# A nanobody against a bacterial DUF5615 domain: what the interface asks for

Trp42 is the only tryptophan in the target site studied here. It lies on a helix with Glu43 and Arg46, close in sequence to the loop residue Pro40. The site also takes in a second helical stretch, from Leu60 to Ser69, where acidic, small and greasy residues alternate. Strand residues Ser111, Arg118 and Arg120 and the loop residues Arg80, Ile124 and Ser125 complete it. A binder therefore meets both nonpolar patches and strong charges of either sign.

The target is a DUF5615 domain-containing protein from Bacteria, and the sequence shown may be only one domain of it.

Target sequence: MTETVHLLADMNISPLTVALMQQQGWDVIRVSDRLPANAPDWEVLRLAREENRVLITHDLDFSSLLAISGWSKPSLITLRLHNVDPDTVARYVDRVLRRFGQRLLEGCAVSVDEQSIRLRPLPIS

The binder is a nanobody, a single antibody domain that usually recognizes its target through three loops, CDR1 to CDR3. Residues are counted sequentially along each chain, not by an antibody numbering scheme.

Starting binder sequence: QVQLVETGGGLVQAGGSLRLSCVASGGISSSKLVGWFRQAPGKERDFVAGIHWKKGKAYYQDSVKGRFTISRDNAKNTVYLQMNSLKPEDTAVYYCKAAGNDGDDLDFDGNVWGRGTLVTVSS

Backbone model:
């Protein structure tokens, strides 16, 4: 049985992006499906860890939170895209999931921009 | 290059209070988080609290939320941990850590640990 990545979309990810990812077959939920939409970043990170979901966000602060936490999970996908159209974001995320799914199951931080996908294993020591 | 020195540890009775200080020499980048970890004997280091240096936004582990308060004084390059309602299970060596980097979300070359300060809470 092949393990698949399960995802949590931060509130700064467009609902249209989430819908497109779900249409592609990904298990994606939004923060607001579990927590108040204004939940603090730390609570969002804890939720992702508790439910074993990969967190997707445009917010650069989550990688620093993960580094200070010392945790090996959740895995994180930080999007540093200039073009944030929902189709474009969904395409980049799909590419990351298909290319790095196993690494995301093991625990890593991924940074994505239009030029590159960079990856670092967790925990950050 | 940042160097971190913790002070303020000591022996305190259960229910008491203690204030830890973490002084950073060499300055702290505005993009860094500074935090406290603790390590009880035979245990791994565990996150306690953190604060964003510039923004002042604070983060707490559930076990200390409501009892501990993290703060910073940018002018003194110092982060504080006010520990109230102390319990014997708070006994540990407390370490200060600076983490994060401006401009690159995966560059953690600036991760720095202090040498630690012992906190003992007697029953």
């Amino acid at each position: 049985m092949t393990e698949t990545v399960h995802l949590l979309a931060d509130m700064n990810i467009s609902p249209l992006t989430v819908a497109l990812m779900q249409q592609q077959g990904w298990d994606v939920i939004r923060v607001s499906d579990r927590l108040p939409a204004n939940a603090p970043d730390w609570e969002v990170l804890r939720l992702a860890r508790e439910e074993n979901r990969v967190l997707i966000t445009h917010d650069l602060d989550f990688s620093s939170l993960l580094a200070i936490s010392g945790w090996s999970k959740p895995s994180l996908i930080t999007l540093r895209l200039h073009n944030v159209d929902p189709d474009t974001v969904a395409r980049y995320v799909d590419r990351v999931l298909r290319r790095f799914g196993q690494r995301l199951l093991e625990g890593c931080a991924v940074s994505v921009d239009e030029q590159s996908i960079r990856l670092r294993p967790l925990p950050i020591s | 290059q940042v160097q971190l020195v913790e002070t303020g540890g000591g022996l305190v009775q259960a229910g008491g209070s203690l204030r830890l200080s973490c002084v950073a020499s060499g300055g702290i980048s505005s993009s860094k988080l500074v935090g406290w970890f603790r390590q009880a004997p035979g245990k791994e280091r565990d996150f306690v609290a953190g604060i964003h240096w510039k923004k002042g936004k604070a983060y707490y582990q559930d076990s200390v939320k409501g009892r501990f308060t993290i703060s910073r004084d940018n002018a003194k390059n110092t982060v504080y941990l006010q520990m109230n309602s102390l319990k014997p299970e708070d006994t540990a060596v407390y370490y200060c850590k600076a983490a994060g980097n401006d401009g690159d979300d995966l560059d953690f070359d600036g991760n720095v640990w202090g040498r630690g300060t012992l906190v003992t809470v007697s029953s």

All structures and all verdicts on binding here are computed, not measured. Each mutant is compared with the best design so far.

## 1. G103V

Gly103 sits in CDR3 of the binder. The starting design has no reliable predicted placement on the target, so no contact can be assigned to this glycine. The substitution puts a branched, nonpolar side chain where there was none.

The model suggests that G103V leaves affinity for the target lower than before, and the starting design stays the best design so far. Val103 has no dependable placement either, so the contacts do not explain the result. Valine restricts the backbone more than glycine does, which may hinder the loop.

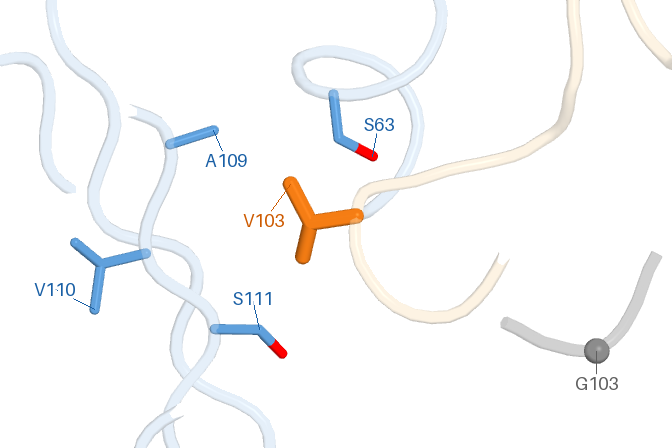
Close-up of G103V, with the old binder laid onto the new pose: old side chain gray, new one orange, and target residues Ser63, Ala109, Val110 and Ser111 blue. Each close-up shows one of several predicted models, with close polar atoms joined by dashes; only those that persist from model to model count as bonds in the text.

## 2. D105T

Asp105 is also in CDR3, and its contacts in the starting design are equally unresolved. Threonine is similar in size but carries no charge.

D105T is likely a setback, according to the prediction, and it is not carried forward. Thr105 gains no trustworthy contacts, so the interface itself gives no explanation. One possible reason is the loss of a negative charge facing a site that contains several arginines.

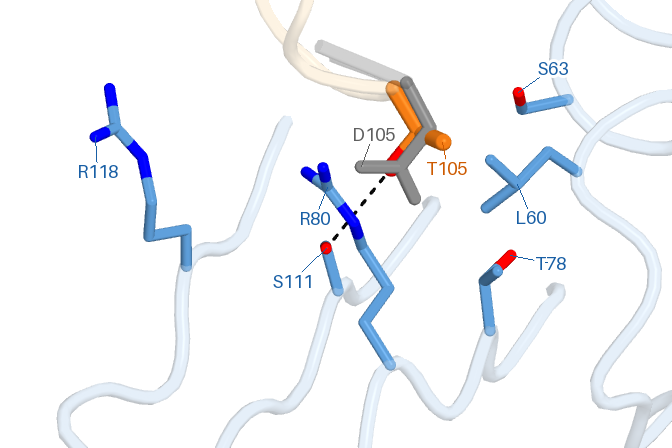
Close-up of D105T, with target residues Leu60, Ser63, Thr78, Arg80, Ser111 and Arg118.

## 3. H52F and A99V

This mutant carries two substitutions, one in CDR2 and one in CDR3. Neither His52 nor Ala99 has a contact that can be trusted beforehand. Both changes add nonpolar surface.

Together, H52F and A99V are predicted to improve binding, and the double mutant becomes the best design so far. The binder now has a readable placement. Phe52 lies against the target's Asp61 and Ser64, while Val99 rests on Ala67 and Ile68. Valine's larger nonpolar side chain plausibly suits that greasy pair better than alanine does, but the two substitutions are not tested apart.

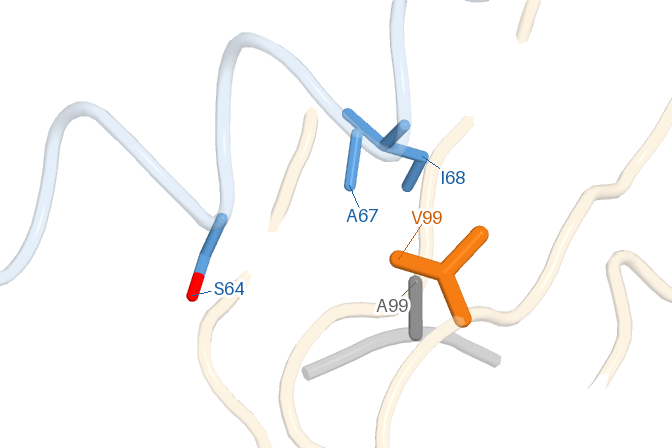
Close-up of A99V, with target residues Ser64, Ala67 and Ile68.

## 4. G35D

Gly35, in CDR1, makes only slight contact with the target's Ile68. Aspartate adds both bulk and a negative charge at this point.

With G35D, the binder is expected to bind much less tightly, so the best design so far is unchanged. The mutant has no dependable placement, and no new contacts can be read. A likely contributor is the poor match between a charged side chain and nonpolar Ile68.

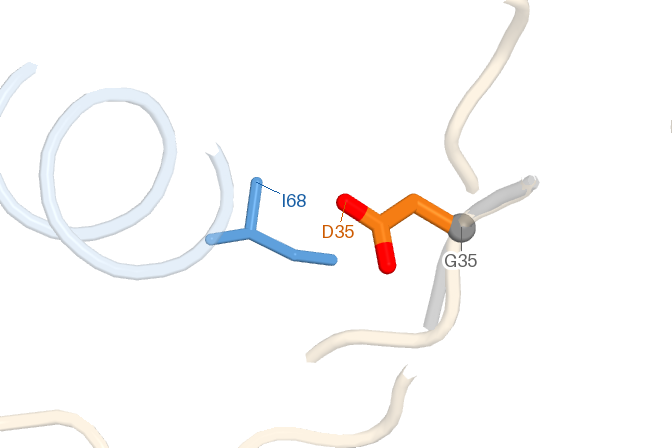
Close-up of G35D, with the variant laid onto the earlier design's pose and target residue Ile68 drawn.

## 5. L33Q and G110T

Leu33, in CDR1, packs against the target's Ser64, Leu65 and Ile68. Gly110, in CDR3, has no lasting contact with the target. The mutant replaces both, with a longer polar side chain at 33 and a small polar one at 110.

The pair appears beneficial to binding in the prediction, and both substitutions are carried forward. Gln33 keeps all three packing partners and adds hydrogen bonds to the side chain and the backbone of Ser64. Thr110 still touches nothing steadily.

Elsewhere, the backbone of Gly103 hydrogen-bonds to Arg80, Asp105 packs on Thr78, and Leu106 reaches Arg120. Phe52 loses Ser64, and Tyr59 loses Asp41. Glutamine's polar end suits Ser64, but the changes in CDR3 may matter as much, and the pair is not separated.

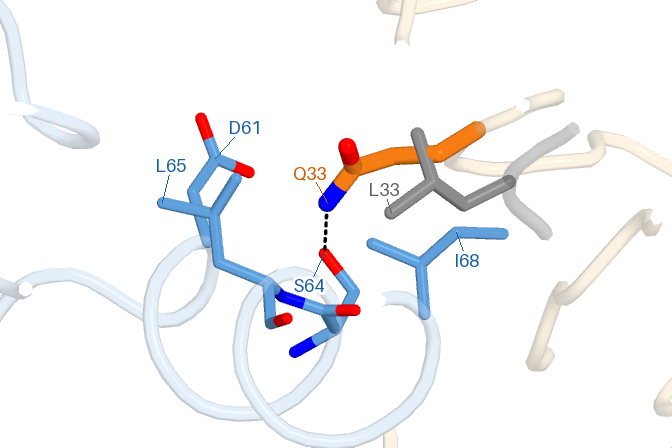
Close-up of L33Q, with target residues Asp61, Ser64, Leu65 and Ile68.

## 6. L106F and D107S

Leu106, in CDR3, packs on the target's Ala109, Ser111, Arg118, Leu119 and Arg120, and its backbone hydrogen-bonds to Arg120. Its neighbor Asp107 lightly touches Arg118 and Arg120. The mutant enlarges the first side chain and removes the charge of the second.

With L106F and D107S, the predicted association of this binder with the target seems to deteriorate, and neither is kept. Phe106 retains the backbone bond and every packing partner except Ala109. Ser107 has no lasting contact. Losing a negative charge beside two arginines may contribute, though the pair does not show which substitution is responsible.

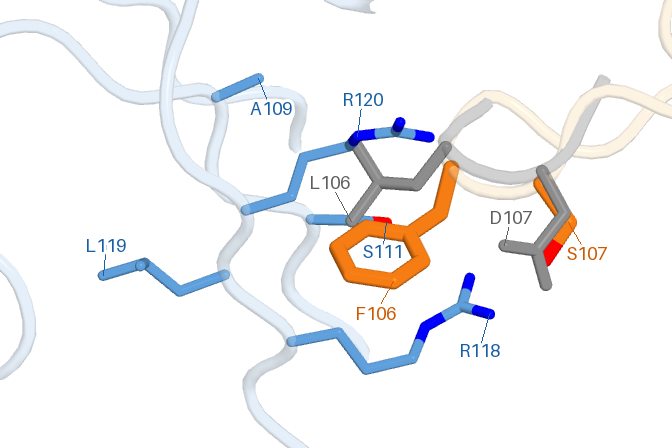
Close-up of L106F and D107S, with target residues Ala109, Ser111, Arg118, Leu119 and Arg120.

## 7. F52L

Phe52, in CDR2, now packs on the target's Asp61 and Leu65. Leucine keeps the position nonpolar but is smaller and not aromatic.

The model suggests that F52L leaves affinity for the target about where it was, and Phe52 stays in the best design so far. Leu52 only grazes Asp61. Gln33 also loses its hydrogen bond to the backbone of Ser64, and the binder's Phe37 loses Ser69. Contacts disappear without a clear predicted cost, which may mean that the aromatic ring contributes little here.

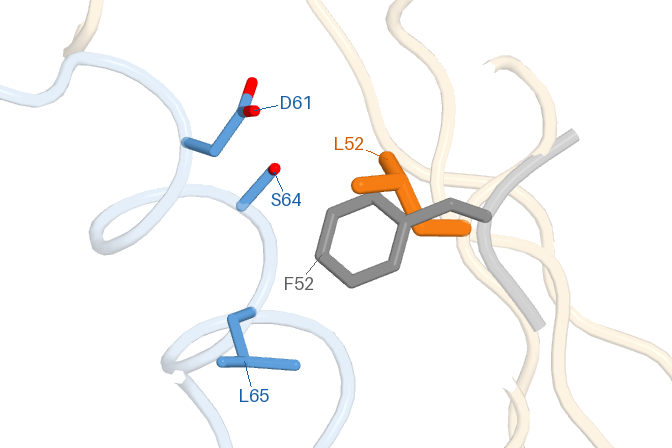
Close-up of F52L, with target residues Asp61, Ser64 and Leu65.

## 8. V99W and D107T

Val99 packs on the target's Ala67 and Ile68, and Asp107 brushes Arg118 and Arg120. This CDR3 mutant puts a very large aromatic side chain at 99 and an uncharged one at 107.

The pair is likely a severe setback, on the model's account, and is not carried forward. Neither Trp99 nor Thr107 can be placed reliably. Tryptophan may simply be too bulky for the space valine occupies, but the lost charge at 107 could also play a part.

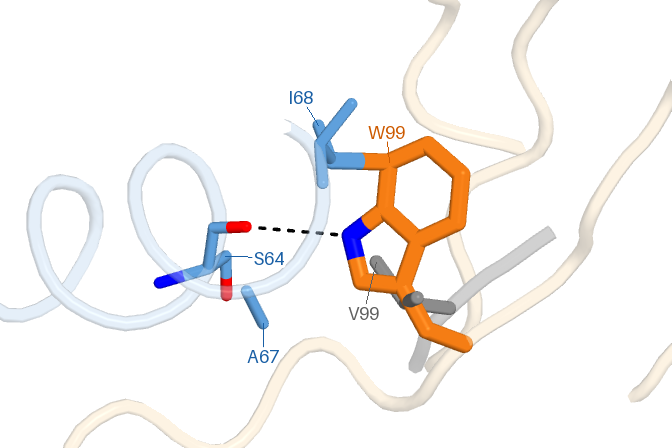
Close-up of V99W, with target residues Ser64, Ala67 and Ile68.

## 9. L106P

Leu106 still packs on the target's Ala109, Ser111, Arg118, Leu119 and Arg120, with its backbone bonded to Arg120. Here proline replaces it alone.

L106P is predicted to weaken binding greatly, and Leu106 remains. The mutant has no trustworthy placement, so the fate of each contact is unknown. Proline's ring restricts the backbone, and the loop as it stands may not accommodate that.

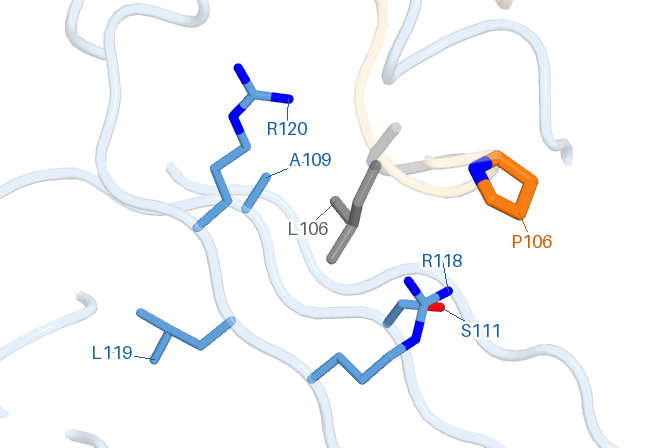
Close-up of L106P, with the variant laid onto the earlier design's pose and target residues Ala109, Ser111, Arg118, Leu119 and Arg120 drawn.

## 10. F52W and F108I

Phe52 packs on the target's Asp61 and Leu65. Phe108, in CDR3, packs on Ser63, Ser64, Ala67 and Ile124. The mutant enlarges the aromatic system at 52 and replaces the ring at 108 with a branched aliphatic side chain.

With both substitutions, the binder is expected to bind less tightly, and the best design so far stands. Trp52 keeps only Asp61. Ile108 loses Ser64 but gains a backbone hydrogen bond to Arg120.

Gln33 no longer packs on Leu65 or Ile68, and the backbone of Gly103 loses Arg80. The binder's Asp62 now lies near the target's Glu43, and repulsion between these like charges may add to the cost. The two substitutions cannot be judged separately.

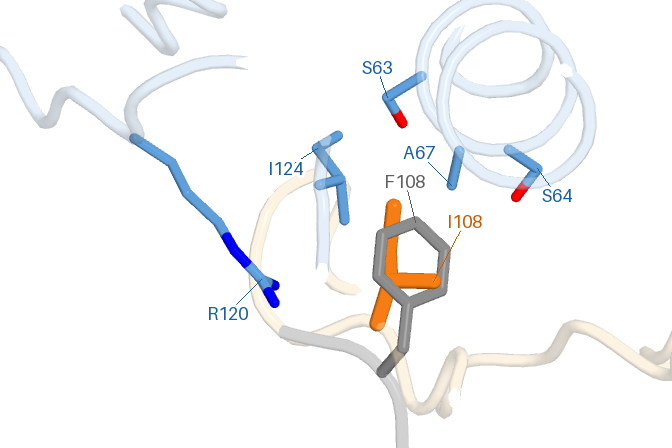
Close-up of F108I, with target residues Ser63, Ser64, Ala67, Arg120 and Ile124.

## 11. Q33V

Gln33 hydrogen-bonds to both the side chain and the backbone of the target's Ser64, and packs on Ser64, Leu65 and Ile68. Valine is shorter and cannot form side-chain hydrogen bonds.

Q33V appears inconsequential for binding in the prediction, and Gln33 is retained. Val33 still packs on Ser64 and Ile68 but loses Leu65. The remaining nonpolar contact may offset the lost hydrogen bonds, which therefore do not look essential.

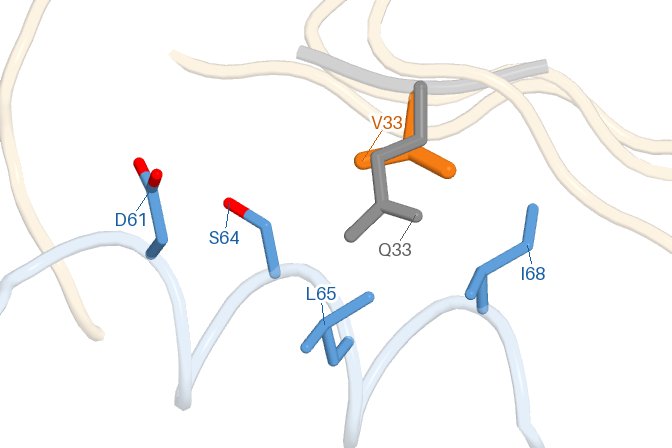
Close-up of Q33V, with target residues Asp61, Ser64, Leu65 and Ile68.

## 12. L106V

Leu106 has the same broad packing over the target's Ala109, Ser111, Arg118, Leu119 and Arg120, plus its backbone bond to Arg120. Valine is also nonpolar, but shorter.

With L106V, the predicted association of this binder with the target seems to deteriorate sharply, and the substitution is dropped. No dependable contacts can be read for Val106. The shorter side chain may fill leucine's place poorly, although so large an effect from so small a change is not explained by the contacts.

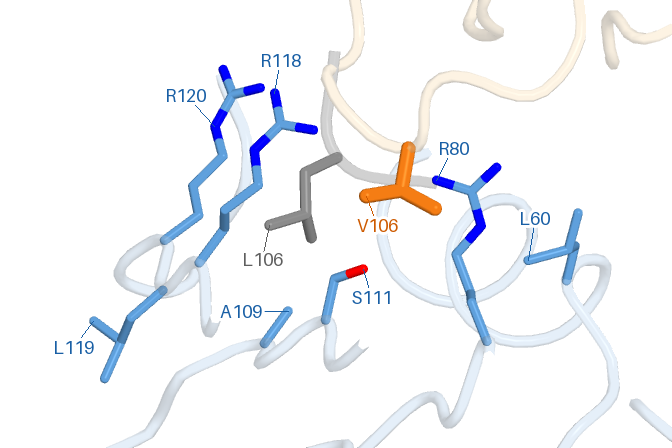
Close-up of L106V, with target residues Leu60, Arg80, Ala109, Ser111, Arg118, Leu119 and Arg120.

## 13. N111V

Asn111, near the end of CDR3, hydrogen-bonds through its side chain to the backbone of the target's Ser125. Valine gives up that bond for a nonpolar surface.

The model suggests that N111V leaves affinity for the target higher than before, and Val111 joins the best design so far. It packs on Ser125. The binder's Lys97 gains a hydrogen bond to the backbone of Ile68, while Phe37 loses Ile68, the backbone of Gly103 loses Arg80, and Asp105 loses Thr78. A plausible reason is that valine, unlike asparagine, has no polar group to leave unsatisfied when packed against the target.

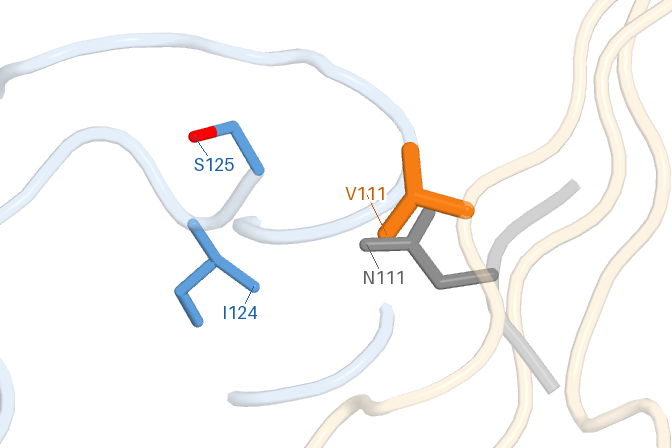
Close-up of N111V, with target residues Ile124 and Ser125.

## 14. Q33L and V34E

Gln33 makes its two hydrogen bonds to the target's Ser64 and packs on Ser64, Leu65 and Ile68. Val34, beside it in CDR1, lightly touches Ile68. The mutant makes position 33 nonpolar and position 34 negatively charged.

The pair is likely a setback, by the model's estimate, and is not carried forward. Leu33 keeps the packing without the hydrogen bonds, and Glu34 still only skims Ile68. Phe37 gains Ile68, Phe52 gains Ser64, and Lys57 forms a salt bridge with Asp41. Despite these gains, a charge beside nonpolar Ile68 may be unfavorable, but the pair leaves the cause open.

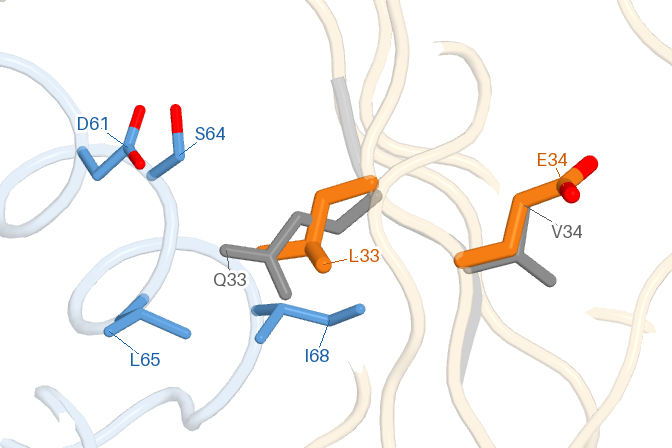
Close-up of Q33L and V34E, with target residues Asp61, Ser64, Leu65 and Ile68.

## 15. L106P and F108V

In the best design so far, Leu106 packs on the target's Ala109, Ser111, Arg118 and Leu119, and its backbone bonds to Arg120. Phe108 packs on Ser63, Ser64, Ala67 and Ile124. The mutant replaces them with proline and valine.

The combination is predicted to weaken binding greatly, and neither substitution is kept. Pro106 only grazes Arg80, and Val108 only grazes Arg120. Tyr59 gains Ile68, and Asp107 gains a salt bridge with Arg80 and a hydrogen bond to Ser111.

Against that, Lys65 loses its salt bridge with Glu43, Asp104 loses one with Arg118, and the backbone of Asp105 releases Ser63. The lost attraction between Lys65 and Glu43 may be part of the cost.

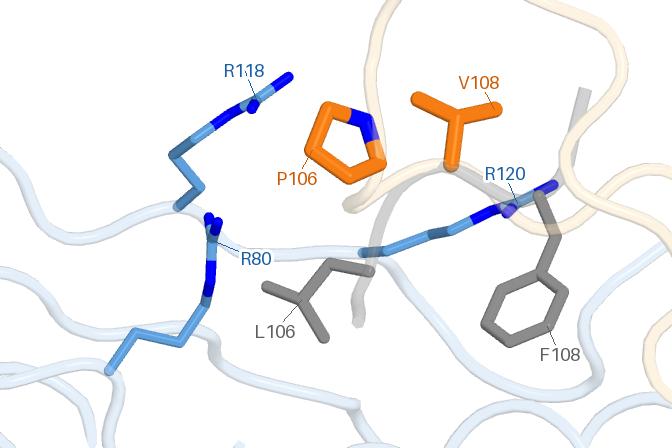
Close-up of L106P and F108V, with the old binder laid onto the new pose and target residues Arg80, Arg118 and Arg120 drawn.

## 16. L106Q and V111E

Leu106 has the packing and backbone bond just described, and Val111 packs on the target's Ser125. This mutant exchanges two nonpolar side chains for a polar one and a negatively charged one.

With L106Q and V111E, the binder is expected to bind much less tightly, and the best design so far is unchanged. Neither new residue has a reliable placement. Polar groups where nonpolar ones had packed are a plausible cause, though the pair does not divide the blame.

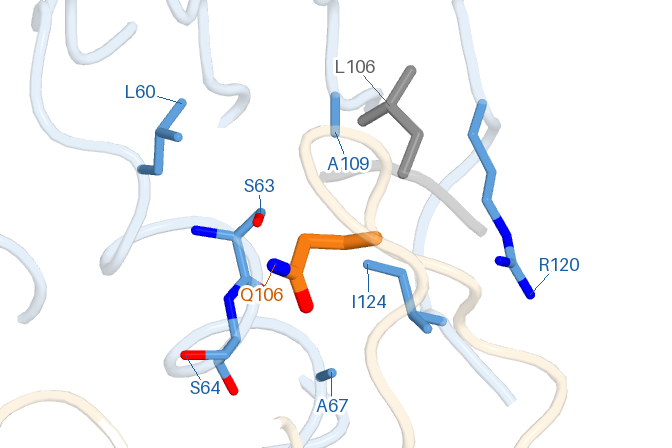
Close-up of L106Q, with the variant laid onto the earlier design's pose and target residues Leu60, Ser63, Ser64, Ala67, Ala109, Arg120 and Ile124 drawn.

## 17. L106P and F108I

Leu106 again starts from Ala109, Ser111, Arg118 and Leu119 of the target, with its backbone bonded to Arg120, and Phe108 from Ser63, Ser64, Ala67 and Ile124. Proline takes the first position and isoleucine the second.

Together, these substitutions appear beneficial to binding in the prediction, and both enter the best design so far. Pro106 packs on Leu60 and Arg80, while Ile108 barely meets Arg120. Phe37 and Tyr59 gain Ile68, and Val99 gains Ser64. Gln33 loses its bond to the backbone of Ser64, Asp104 loses Arg118, and the backbone of Asp105 loses Ser63.

Nonpolar contact between Pro106 and Leu60 may help. The contacts do not explain why isoleucine at 108 fares so differently from valine, which is only one carbon smaller.

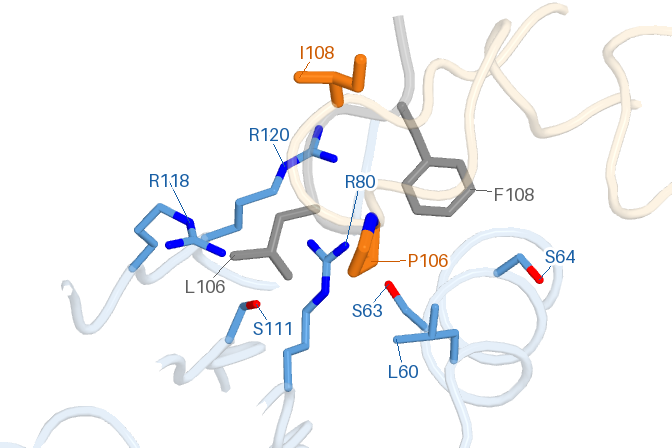
Close-up of L106P and F108I, with target residues Leu60, Ser63, Ser64, Arg80, Ser111, Arg118 and Arg120.

## The best design overall

The last mutant is the best overall, and is predicted to bind far better than the starting design. It carries H52F, A99V, L33Q, G110T, N111V, L106P and F108I.

Final binder sequence: QVQLVETGGGLVQAGGSLRLSCVASGGISSSKQVGWFRQAPGKERDFVAGIFWKKGKAYYQDSVKGRFTISRDNAKNTVYLQMNSLKPEDTAVYYCKAVGNDGDDPDIDTVVWGRGTLVTVSS

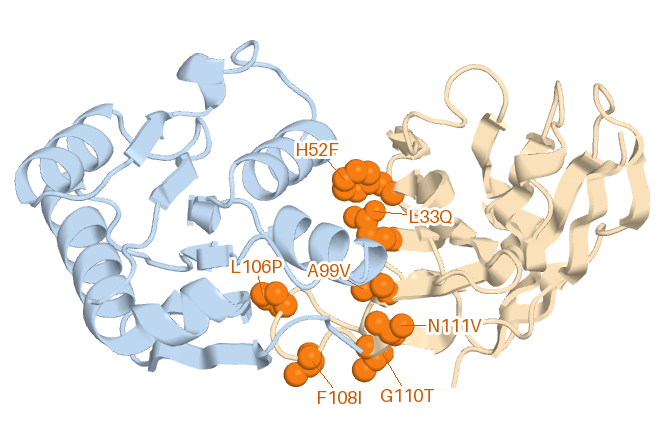
The whole final complex, with the target pale blue, the binder pale orange, and the side chains that differ from the start shown as orange spheres.

## What this target wants from a binder

The predictions favor a nonpolar center around the target's Leu65, Ala67 and Ile68. Val99 covers Ala67 and Ile68, helped by Tyr59 and Phe37, and tryptophan at 99 is best avoided, though it was tried only alongside D107T. Position 33 tolerates glutamine or valine, so packing there seems to matter more than hydrogen bonding. Position 52 accepts phenylalanine or leucine. Aspartate at 35 is strongly disfavored, and glutamate at 34 is suspect.

Around this center, the predictions favor matched charges. The binder's Lys55 pairs with Asp61, Lys65 with Glu43, and Asp62 with Arg46. In CDR3, Asp104 and Asp105 pair with Arg80, and Asp107 with Arg118. Replacing Asp105 with threonine is unfavorable, and both mutants that remove the charge at 107 fare worse, though each also carries another change.

Valine at 111 is favored over asparagine, resting on Ile124 and Ser125. Position 106 depends on its surroundings: proline is favored with isoleucine at 108, but not with valine there, nor alone in an earlier design. Valine at 106 is strongly disfavored in that earlier design, and phenylalanine and glutamine fare poorly in combination with other changes. The predictions thus favor treating 106 and 108 as a unit, keeping the acids of CDR3, and keeping charge away from the nonpolar center.